Nanobody mutations against a Burkholderiales PAS and helix-turn-helix domain-containing protein

Target: MCISVDRVIQCANEALASMFGYACPALDGQSFQVLYPTVAEFLRTGERIVPIMSAKGRYSDERIMRRANGELFWCHVSGRALDPQQALGAGVWTFEDVSEKRPVTAELTPREREIAALLVEGKTSKMIARETDLSPRTVEMYRAKLMRKFSASTSTELVHKLMGVTR

Starting nanobody, numbered sequentially like the target: EVQLVESGGGLVQPGGSLRLSCTTSTSLLLASRAGWYRQAPGKQRELVASINWASSTKYADSMKGRFTISRDNARNTVFLEMNNLTTEDTAVYYCNAPISRNYQRVQSYWGQGTQVTVSS

The predicted pose of the binder on its target:
């Protein structure tokens, strides 16, 4: 886990550093940006976090993140504001590597990764469209692309495959 | 390379107002906390105001109520509106932004500064 201020890691424990393939204390002073597959995903995820953190003082999701060596992996992320009255300042963030249960098995574009993460959370195309500032038709296009990449013939089958259950 | 360019300084009478602008060459959303600092002759540089990536603001105690910091992400610009200026506000005003780019460590970038002179 780590403590952050303004999306900059102030201190990270050894478990977090090792999970992402960094030597402790190499993450200290780094932007959270280094843990994301692309800058665009870092920026857009921040936009999704703001209203939820402002309203609730906490946030959680599952998303694809990036290790130091460039490997992409599914990660469960939870955050809490240190001060509920200043929810967008300092926070405590925890990370759980779920790659053993949910391997990354296809090459996805930045938008495909974001859509996949929101599908795993059980969100509808309408909800996804609002959260990504895309049209519902554009979201359905990404769902169709994901269905092709995962050889899924139904939306239910797609979600099952995204969850990483192979048995 | 990251460049910060300040503008809007000048000569103003006591009680007057100025708006300073700082434009970044990269996305302002990559700045963890952008801010304005000032340095009067013979004094140390001091924080005036700062604004983070989510528009949360901080002000030095002496600036509260007179100065307003804001940001325009589409223009990559941070503004400082200064009202009720006094001769004590005469200084060079510097824009600062700690930015990470290309998976590099966060580095602090400074503009060249803009002179504000409050004089009757």
């Amino acid at each position: 886990m780590c403590i952050s201020v303004d999306r900059v890691i102030q201190c990270a424990n050894e478990a977090l550093a090792s999970m992402f393939g960094y030597a402790c204390p190499a993450l200290d002073g780094q932007s959270f940006q280094v843990l994301y597959p692309t800058v665009a995903e870092f920026l857009r995820t921040g936009e999704r976090i703001v209203p939820i953190m402002s309203a609730k003082g906490r946030y959680s999701d599952e998303r694809i993140m990036r290790r130091a060596n460039g490997e992409l992996f599914w990660c469960h992320v939870s955050g809490r504001a240190l001060d509920p009255q200043q929810a967008l300042g300092a926070g405590v963030w925890t990370f759980e590597d779920v790659s053993e249960k949910r391997p990354v098995t296809a090459e996805l574009t930045p938008r495909e990764r974001e859509i996949a993460a929101l599908l795993v959370e059980g969100k509808t195309s309408k909800m996804i469209a609002r959260e990504t500032d895309l049209s519902p038709r554009t979201v359905e296009m990404y769902r169709a692309k994901l269905m092709r990449k995962f050889s899924a013939s139904t939306s239910t089958e797609l979600v099952h495959k995204l969850m990483g259950v192979t048995r | 390379e990251v460049q910060l360019v300040e503008s809007g300084g000048g000569l103003v009478q006591p009680g007057g107002s100025l708006r300073l602008s700082c434009t970044t060459s990269t996305s302002l959303l990559l700045a963890s906390r952008a801010g304005w600092y000032r340095q009067a002759p013979g004094k140390q540089r001091e924080l005036v105001a700062s604004i983070n990536w989510a528009s949360s603001t901080k002000y030095a105690d002496s600036m509260k109520g007179r100065f307003t910091i804001s940001r325009d992400n589409a223009r990559n610009t941070v503004f400082l509106e200064m009202n009720n200026l006094t001769t004590e506000d005469t200084a060079v005003y510097y824009c600062n932004a700690p930015i990470s780019r290309n998976y590099q460590r966060v580095q602090s970038y400074w503009g060249q500064g803009t002179q504000v002179t409050v004089s009757s």

All structures and binding effects here are model predictions, and experiments might show otherwise.

1. The first mutant combines L29R in CDR1 and Q104K in CDR3. Leu29 grazes target Leu43 and Glu47, and Gln104 grazes target Gln30. As a result of these mutations, predicted affinity increases. Arg29 packs against Leu43 and forms a salt bridge with Glu47, a plausible source of the gain, while Lys104 stays peripheral. This mutant becomes the template.

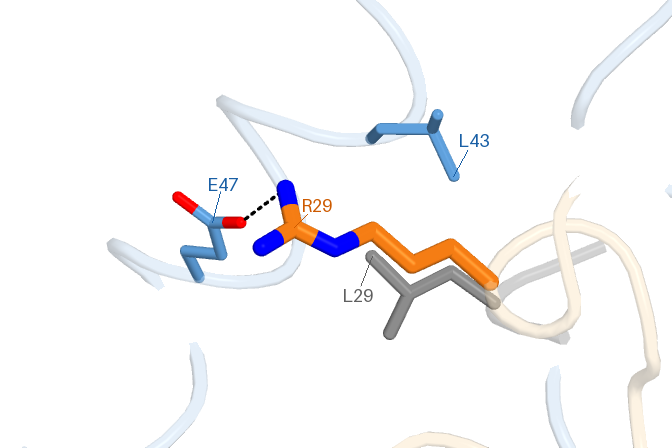
L29R beside target Leu43 and Glu47, with the old side chain gray, the new one orange and target residues blue. Each close-up shows one of several predicted models, with close polar atoms joined by dashes; the text goes by what most predictions agree on, which may be fewer bonds.

2. R33H and Y103F alter Arg33, salt-bridged to target Asp6, and Tyr103, which rests on target Val34 and hydrogen-bonds to the Pro37 backbone. Under this mutant, interaction is predicted to be disfavoured. His33, shorter and mostly uncharged, scarcely reaches Asp6, and Phe103 keeps only the packing. Either lost polar contact could matter.

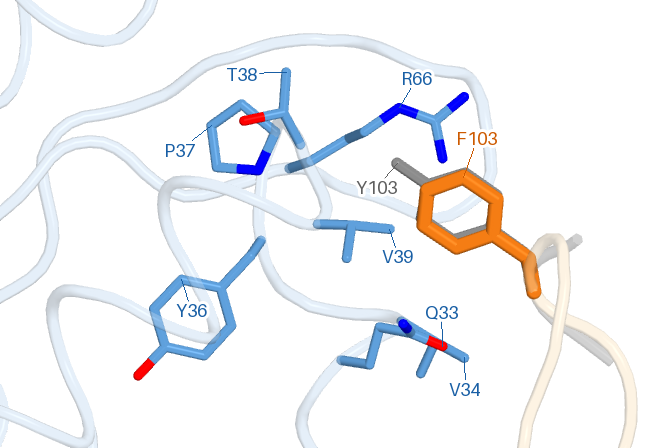
Y103F near target Val34 and Pro37.

3. S56E replaces a CDR2 serine with no stable contact, and Y103G removes the ring against target Val34 and Pro37. For this mutant, the modelled interface binds better. Glu56 packs on target Gln86 and Leu88 and hydrogen-bonds to the backbone of Ala87, Leu88 and Gly89. Binder Arg33 and Trp53 also engage this loop. A carboxylate suits backbone NH groups, probably outweighing the lost tyrosine contacts. Both mutations enter the template.

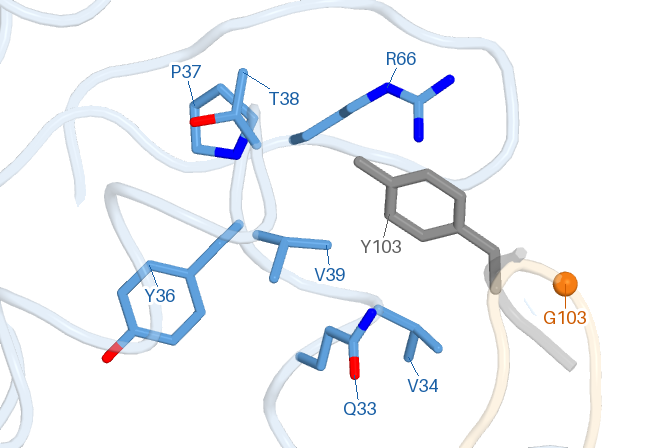
Y103G near target Val34 and Pro37.

4. E56S and K58H change Glu56, bound to the target's Gln86–Gly89 loop, and Lys58, which lies against Gln86. With these mutations, computed affinity decreases. Neither new residue holds a contact, and binder Arg33, Trp53 and Thr57 lose loop contacts too. Serine is probably too short to replace glutamate.

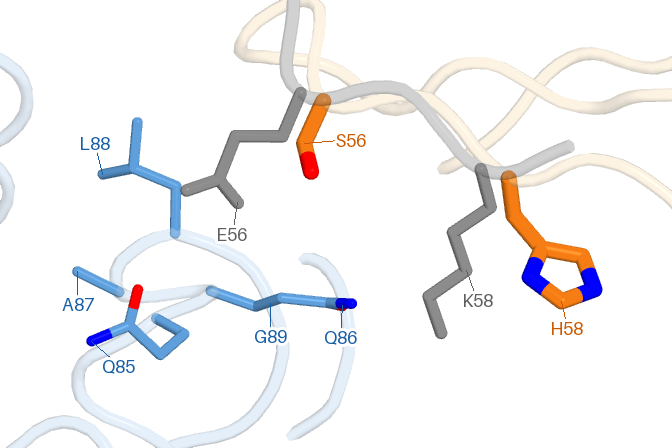
E56S and K58H beside target Gln86 to Gly89.

5. E56S is paired with T57L. Glu56 holds the same target loop, and the Thr57 backbone hydrogen-bonds to target Gln86. Interaction is expected to be disfavoured. Both positions disengage, as does binder Lys58, suggesting that these neighbours depend on one another.

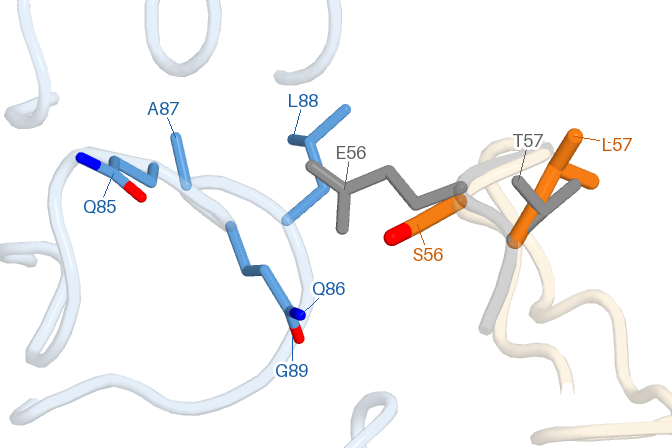
E56S and T57L beside target Gln86 to Gly89.

6. S55G, at a serine with no lasting target contact, accompanies E56S at the loop-bound glutamate. The modelled interface binds worse. Neither replacement engages the target, and binder Arg33, Thr57 and Lys58 release Gln86. E56S is common to mutants 4 to 6 and is the likeliest cause.

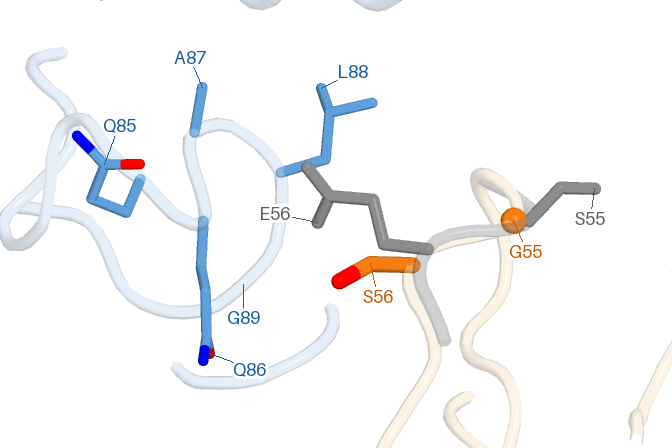
E56S and S55G beside target Gln86 to Gly89.

7. K58L and R105I replace Lys58, against target Gln86, and CDR3 Arg105, hydrogen-bonded to the target Asp28 backbone. Predicted affinity falls sharply. No reliable binding pose emerges, so contacts cannot explain the drop. Both mutations swap a positive charge for a hydrophobic group near polar partners, which may be unsuitable.

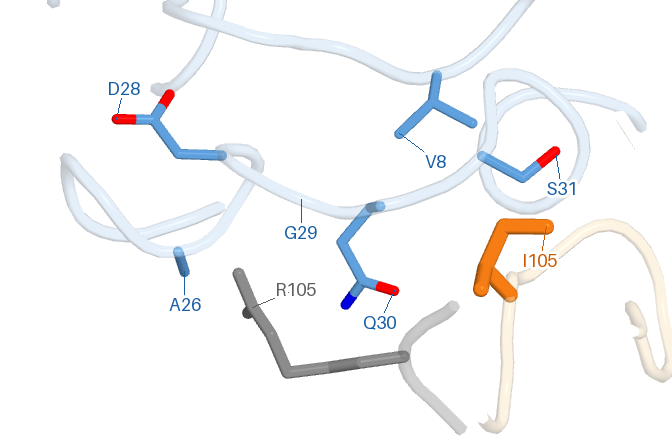
R105I, overlaid on the template's pose, near target Ala26, Asp28 and Gln30.

8. R29K and L30N alter adjacent residues packed on target Leu43, with Arg29 also paired to Glu47. Interaction is predicted to be strongly disfavoured. Lys29 preserves both packing and salt bridge, whereas Asn30 only brushes target Gln33 and Leu43. Losing hydrophobic cover on this helix is the more likely cause.

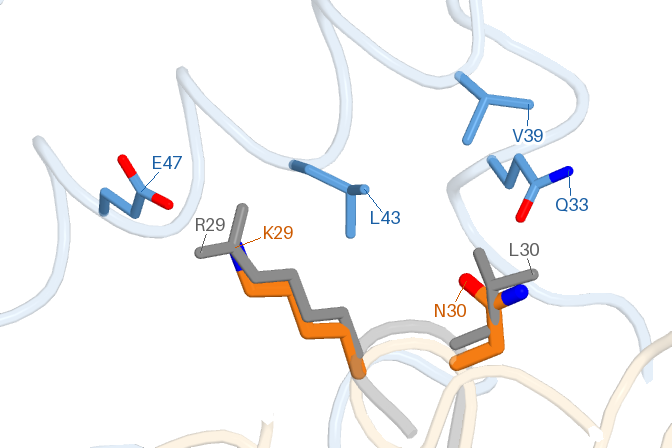
R29K and L30N near target Leu43 and Glu47.

9. S55G is combined with P98R in CDR3. Neither Ser55 nor Pro98 holds a target contact. The modelled interface binds better. The new residues also stay clear, and binder Arg33 loses its hydrogen bond to target Gln86, so contacts do not explain the gain. Altered loop flexibility is one possibility. This mutant becomes the template.

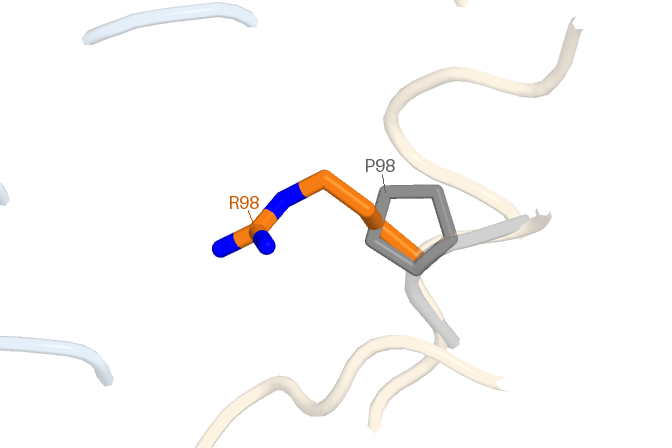
P98R, with no target residue close enough to draw.

10. N52Y and G103H enlarge Asn52, which hydrogen-bonds to target Asp6 and the Leu88 backbone, and Gly103, which now skims target Gln30 and Val34. Computed affinity drops steeply. The binding pose becomes uncertain. A tyrosine may not fit where the small amide links Asp6 and Leu88, though His103 could contribute.

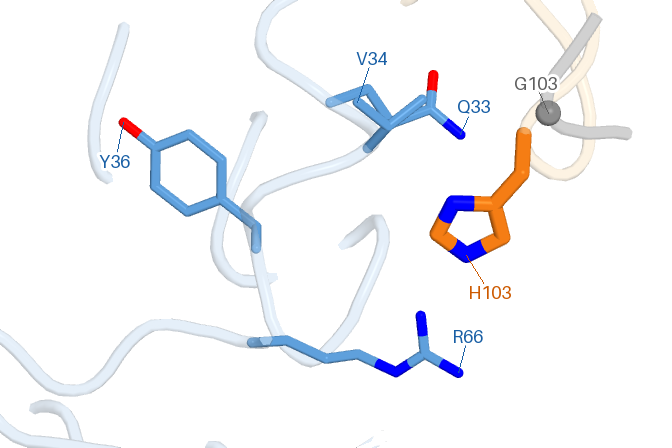
G103H near target Gln33, Val34 and Tyr36.

11. R29S and N52H replace Arg29, on target Leu43 and Glu47, and Asn52, between target Asp6 and Leu88. Interaction is expected to be heavily disfavoured. Again no dependable pose is found. This result and the previous one suggest that position 52 tolerates rings poorly, although serine also gives up the charge at 29.

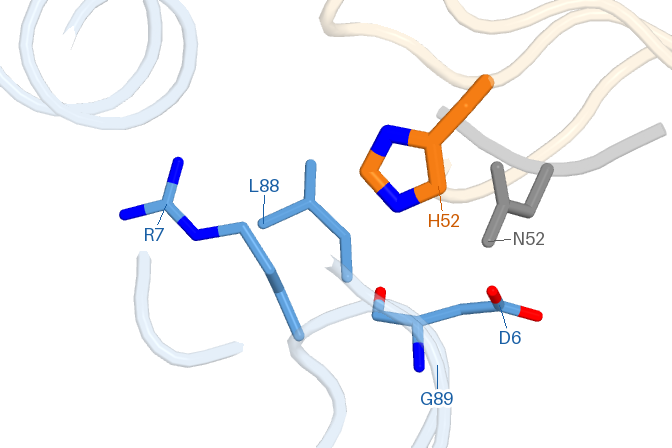
N52H near target Asp6 and Leu88.

12. G103F and K104R change residues at the edge of the interface, both grazing target Gln30 and Gly103 also Val34. The modelled interface binds about the same. Phe103 packs on Val34 and Arg104 remains marginal, so this extra packing seems to add little. The template is unchanged.

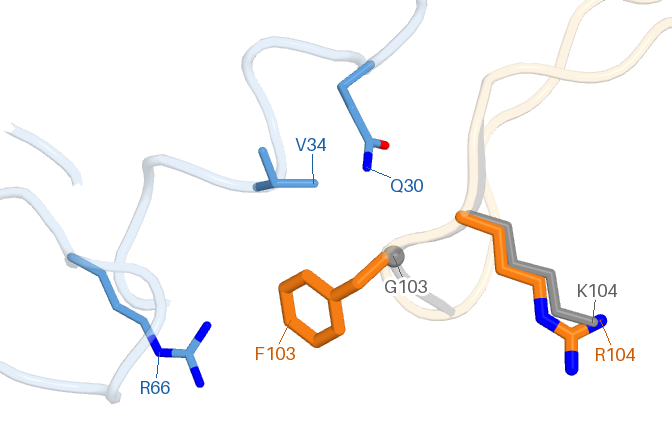
G103F and K104R near target Gln30 and Val34.

13. E56S and G103Y restore starting residues in place of loop-bound Glu56 and of Gly103, which skims target Gln30 and Val34. Predicted affinity decreases. Tyr103 regains Val34, but Ser56 disengages, binder Trp53 releases target Leu88, and Thr57 releases Gln86. The Val34 contact apparently cannot compensate for the loop.

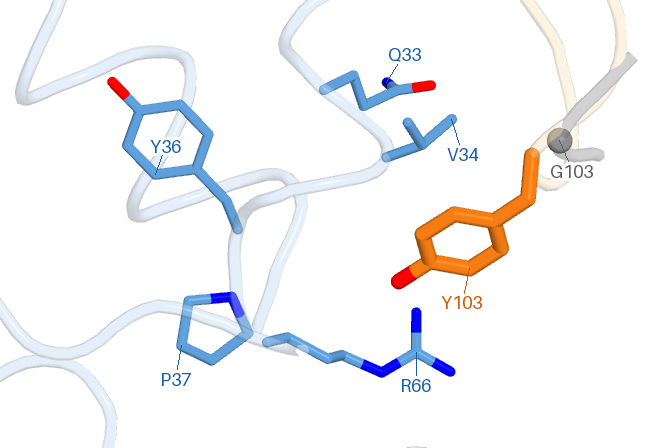
G103Y near target Val34 and Pro37.

14. S32A and E56D trim Ser32, against target Asp6, and Glu56, on the target's Gln86–Gly89 loop. Interaction is predicted to be disfavoured. Ala32 only brushes Asp6 and Val8. Asp56 keeps the backbone hydrogen bonds but loses the Leu88 packing, and binder Trp53 shifts from target Asp6 and Arg7 toward Glu47. The shorter acid may displace CDR2, though S32A could share responsibility.

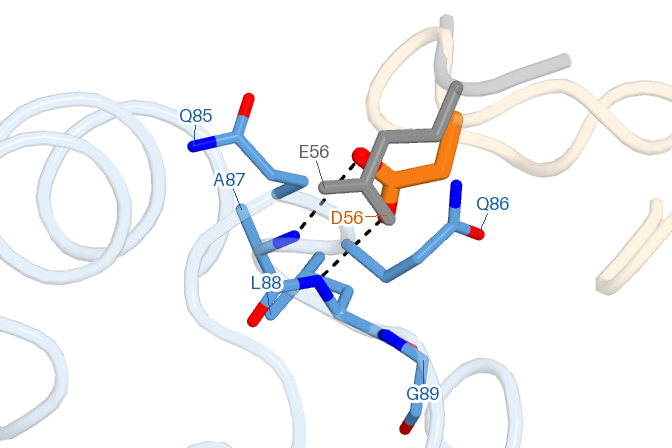
E56D beside target Gln86 to Gly89.

15. A54G and E56G remove side chains that both lie on target Leu88, with Glu56 also bonded to the loop backbone. The modelled interface binds much worse. The glycines make only glancing contact, and binder Asn52 and Trp53 lose their hydrogen bonds to Leu88. Less packing and more flexibility probably loosen CDR2.

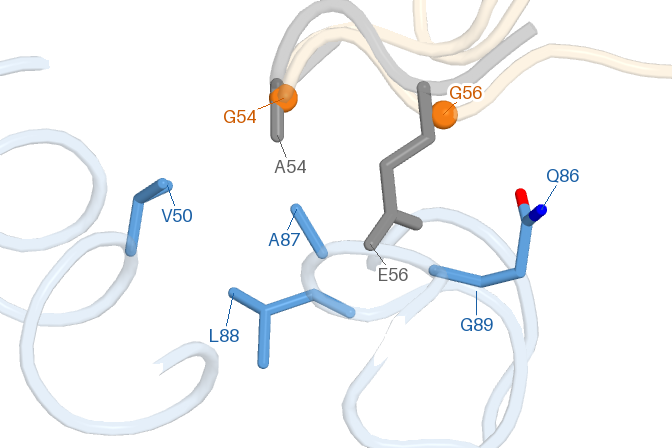
E56G and A54G near target Val50 and Gln86 to Gly89.

16. R29V and E56D replace Arg29, on target Leu43 and Glu47, and loop-bound Glu56. Computed affinity decreases. Val29 retains Leu43 but cannot form the salt bridge, and this time Asp56 hardly reaches the loop. Both aspartate mutants suggest that length matters alongside charge at 56, though neither isolates it.

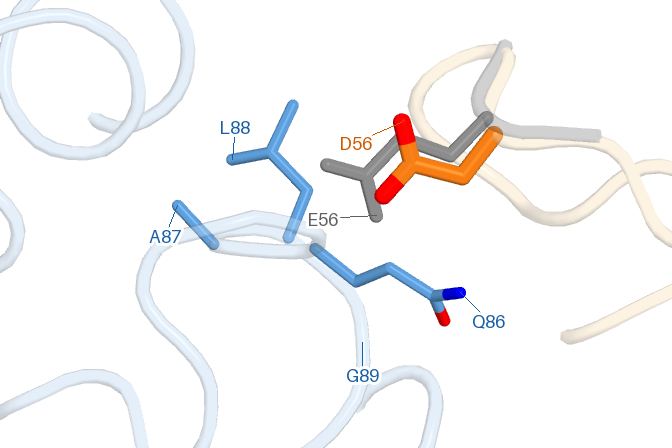
E56D beside target Gln86, Ala87, Leu88 and Gly89.

17. L30G and S32N alter Leu30, against target Leu43, and Ser32, against target Asp6. Interaction is expected to be strongly disfavoured. Asn32 hydrogen-bonds to the Asp6 backbone and packs on Val8, but Gly30 scarcely meets Leu43, and binder Asn52 loses its bond to target Leu88. As in mutant 8, the missing leucine is the likely cause.

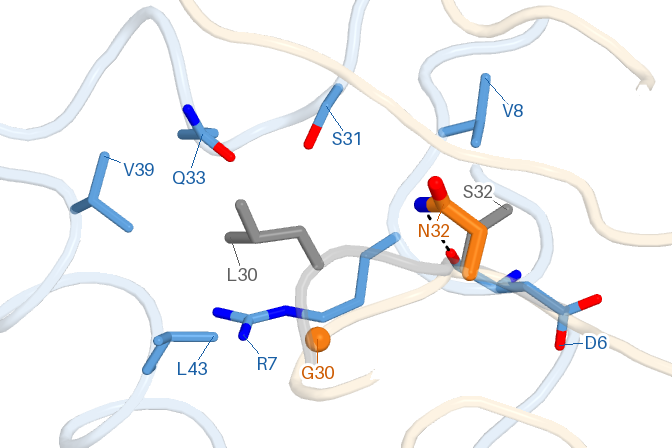
S32N and L30G near target Asp6, Val8 and Leu43.

18. S32N and R105Y change Ser32, on target Asp6, and Arg105, bonded to the target Asp28 backbone. The modelled interface binds much as before, and the template stays. Asn32 engages Asp6 and Val8, while Tyr105 hydrogen-bonds to the target Ala26 backbone and lies on Gly29 and Gln30. The new contacts may simply replace the old. Since S32N is tolerated here, L30G looks more responsible for the previous drop.

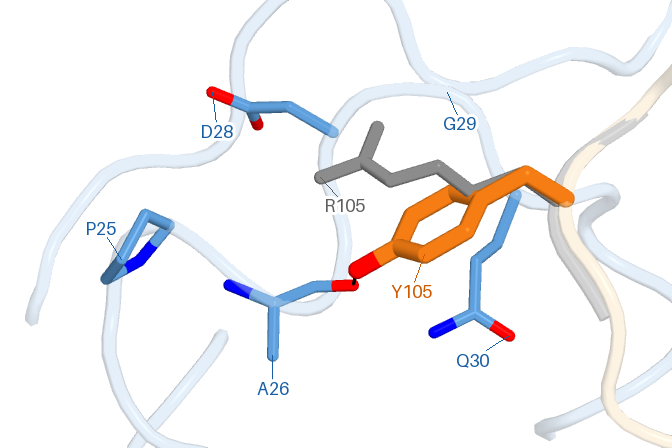
R105Y near target Ala26, Asp28, Gly29 and Gln30.

The best design is mutant 9, carrying L29R, S55G, S56E, P98R, Y103G and Q104K. It has a confidently modelled interface and is predicted to bind far better than the starting nanobody.

Final sequence: EVQLVESGGGLVQPGGSLRLSCTTSTSLRLASRAGWYRQAPGKQRELVASINWAGETKYADSMKGRFTISRDNARNTVFLEMNNLTTEDTAVYYCNARISRNGKRVQSYWGQGTQVTVSS

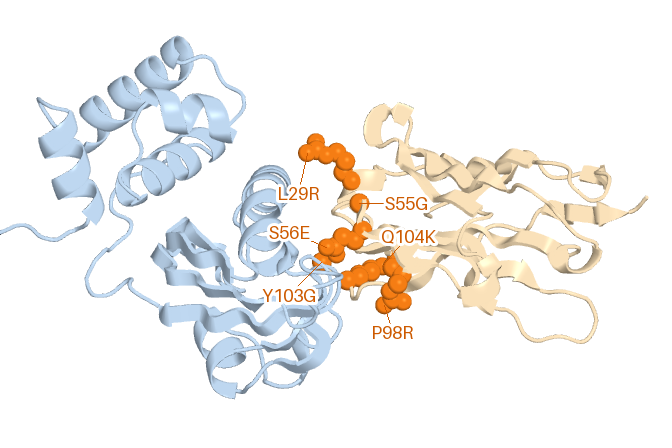
The final complex, with the target pale blue, the binder pale orange and side chains that differ from the start as orange spheres.

Every mutant pairs two mutations, so preferences at single positions are inferences. The predictions favour glutamate at binder position 56, with the reach and charge to hold the target's Gln86–Gly89 loop. On the target's helix, they favour hydrophobic Leu30 against Leu43 and a long, positive side chain at 29 for Glu47. Around target Asp6, they favour keeping Arg33 for the salt bridge and compact, polar Asn52 as the link to Leu88. Binder Ala54 covers Leu88, while Trp53 and Val106, never mutated, supply further packing.

CDR3 appears more permissive: position 103 needs no ring, and 105 seems to accept arginine or tyrosine, both able to hydrogen-bond to the target backbone. The predictions argue against shortening Glu56, making position 30 polar or tiny, placing a ring at 52, removing the charge at 29 or 33, and making 58 and 105 aliphatic together.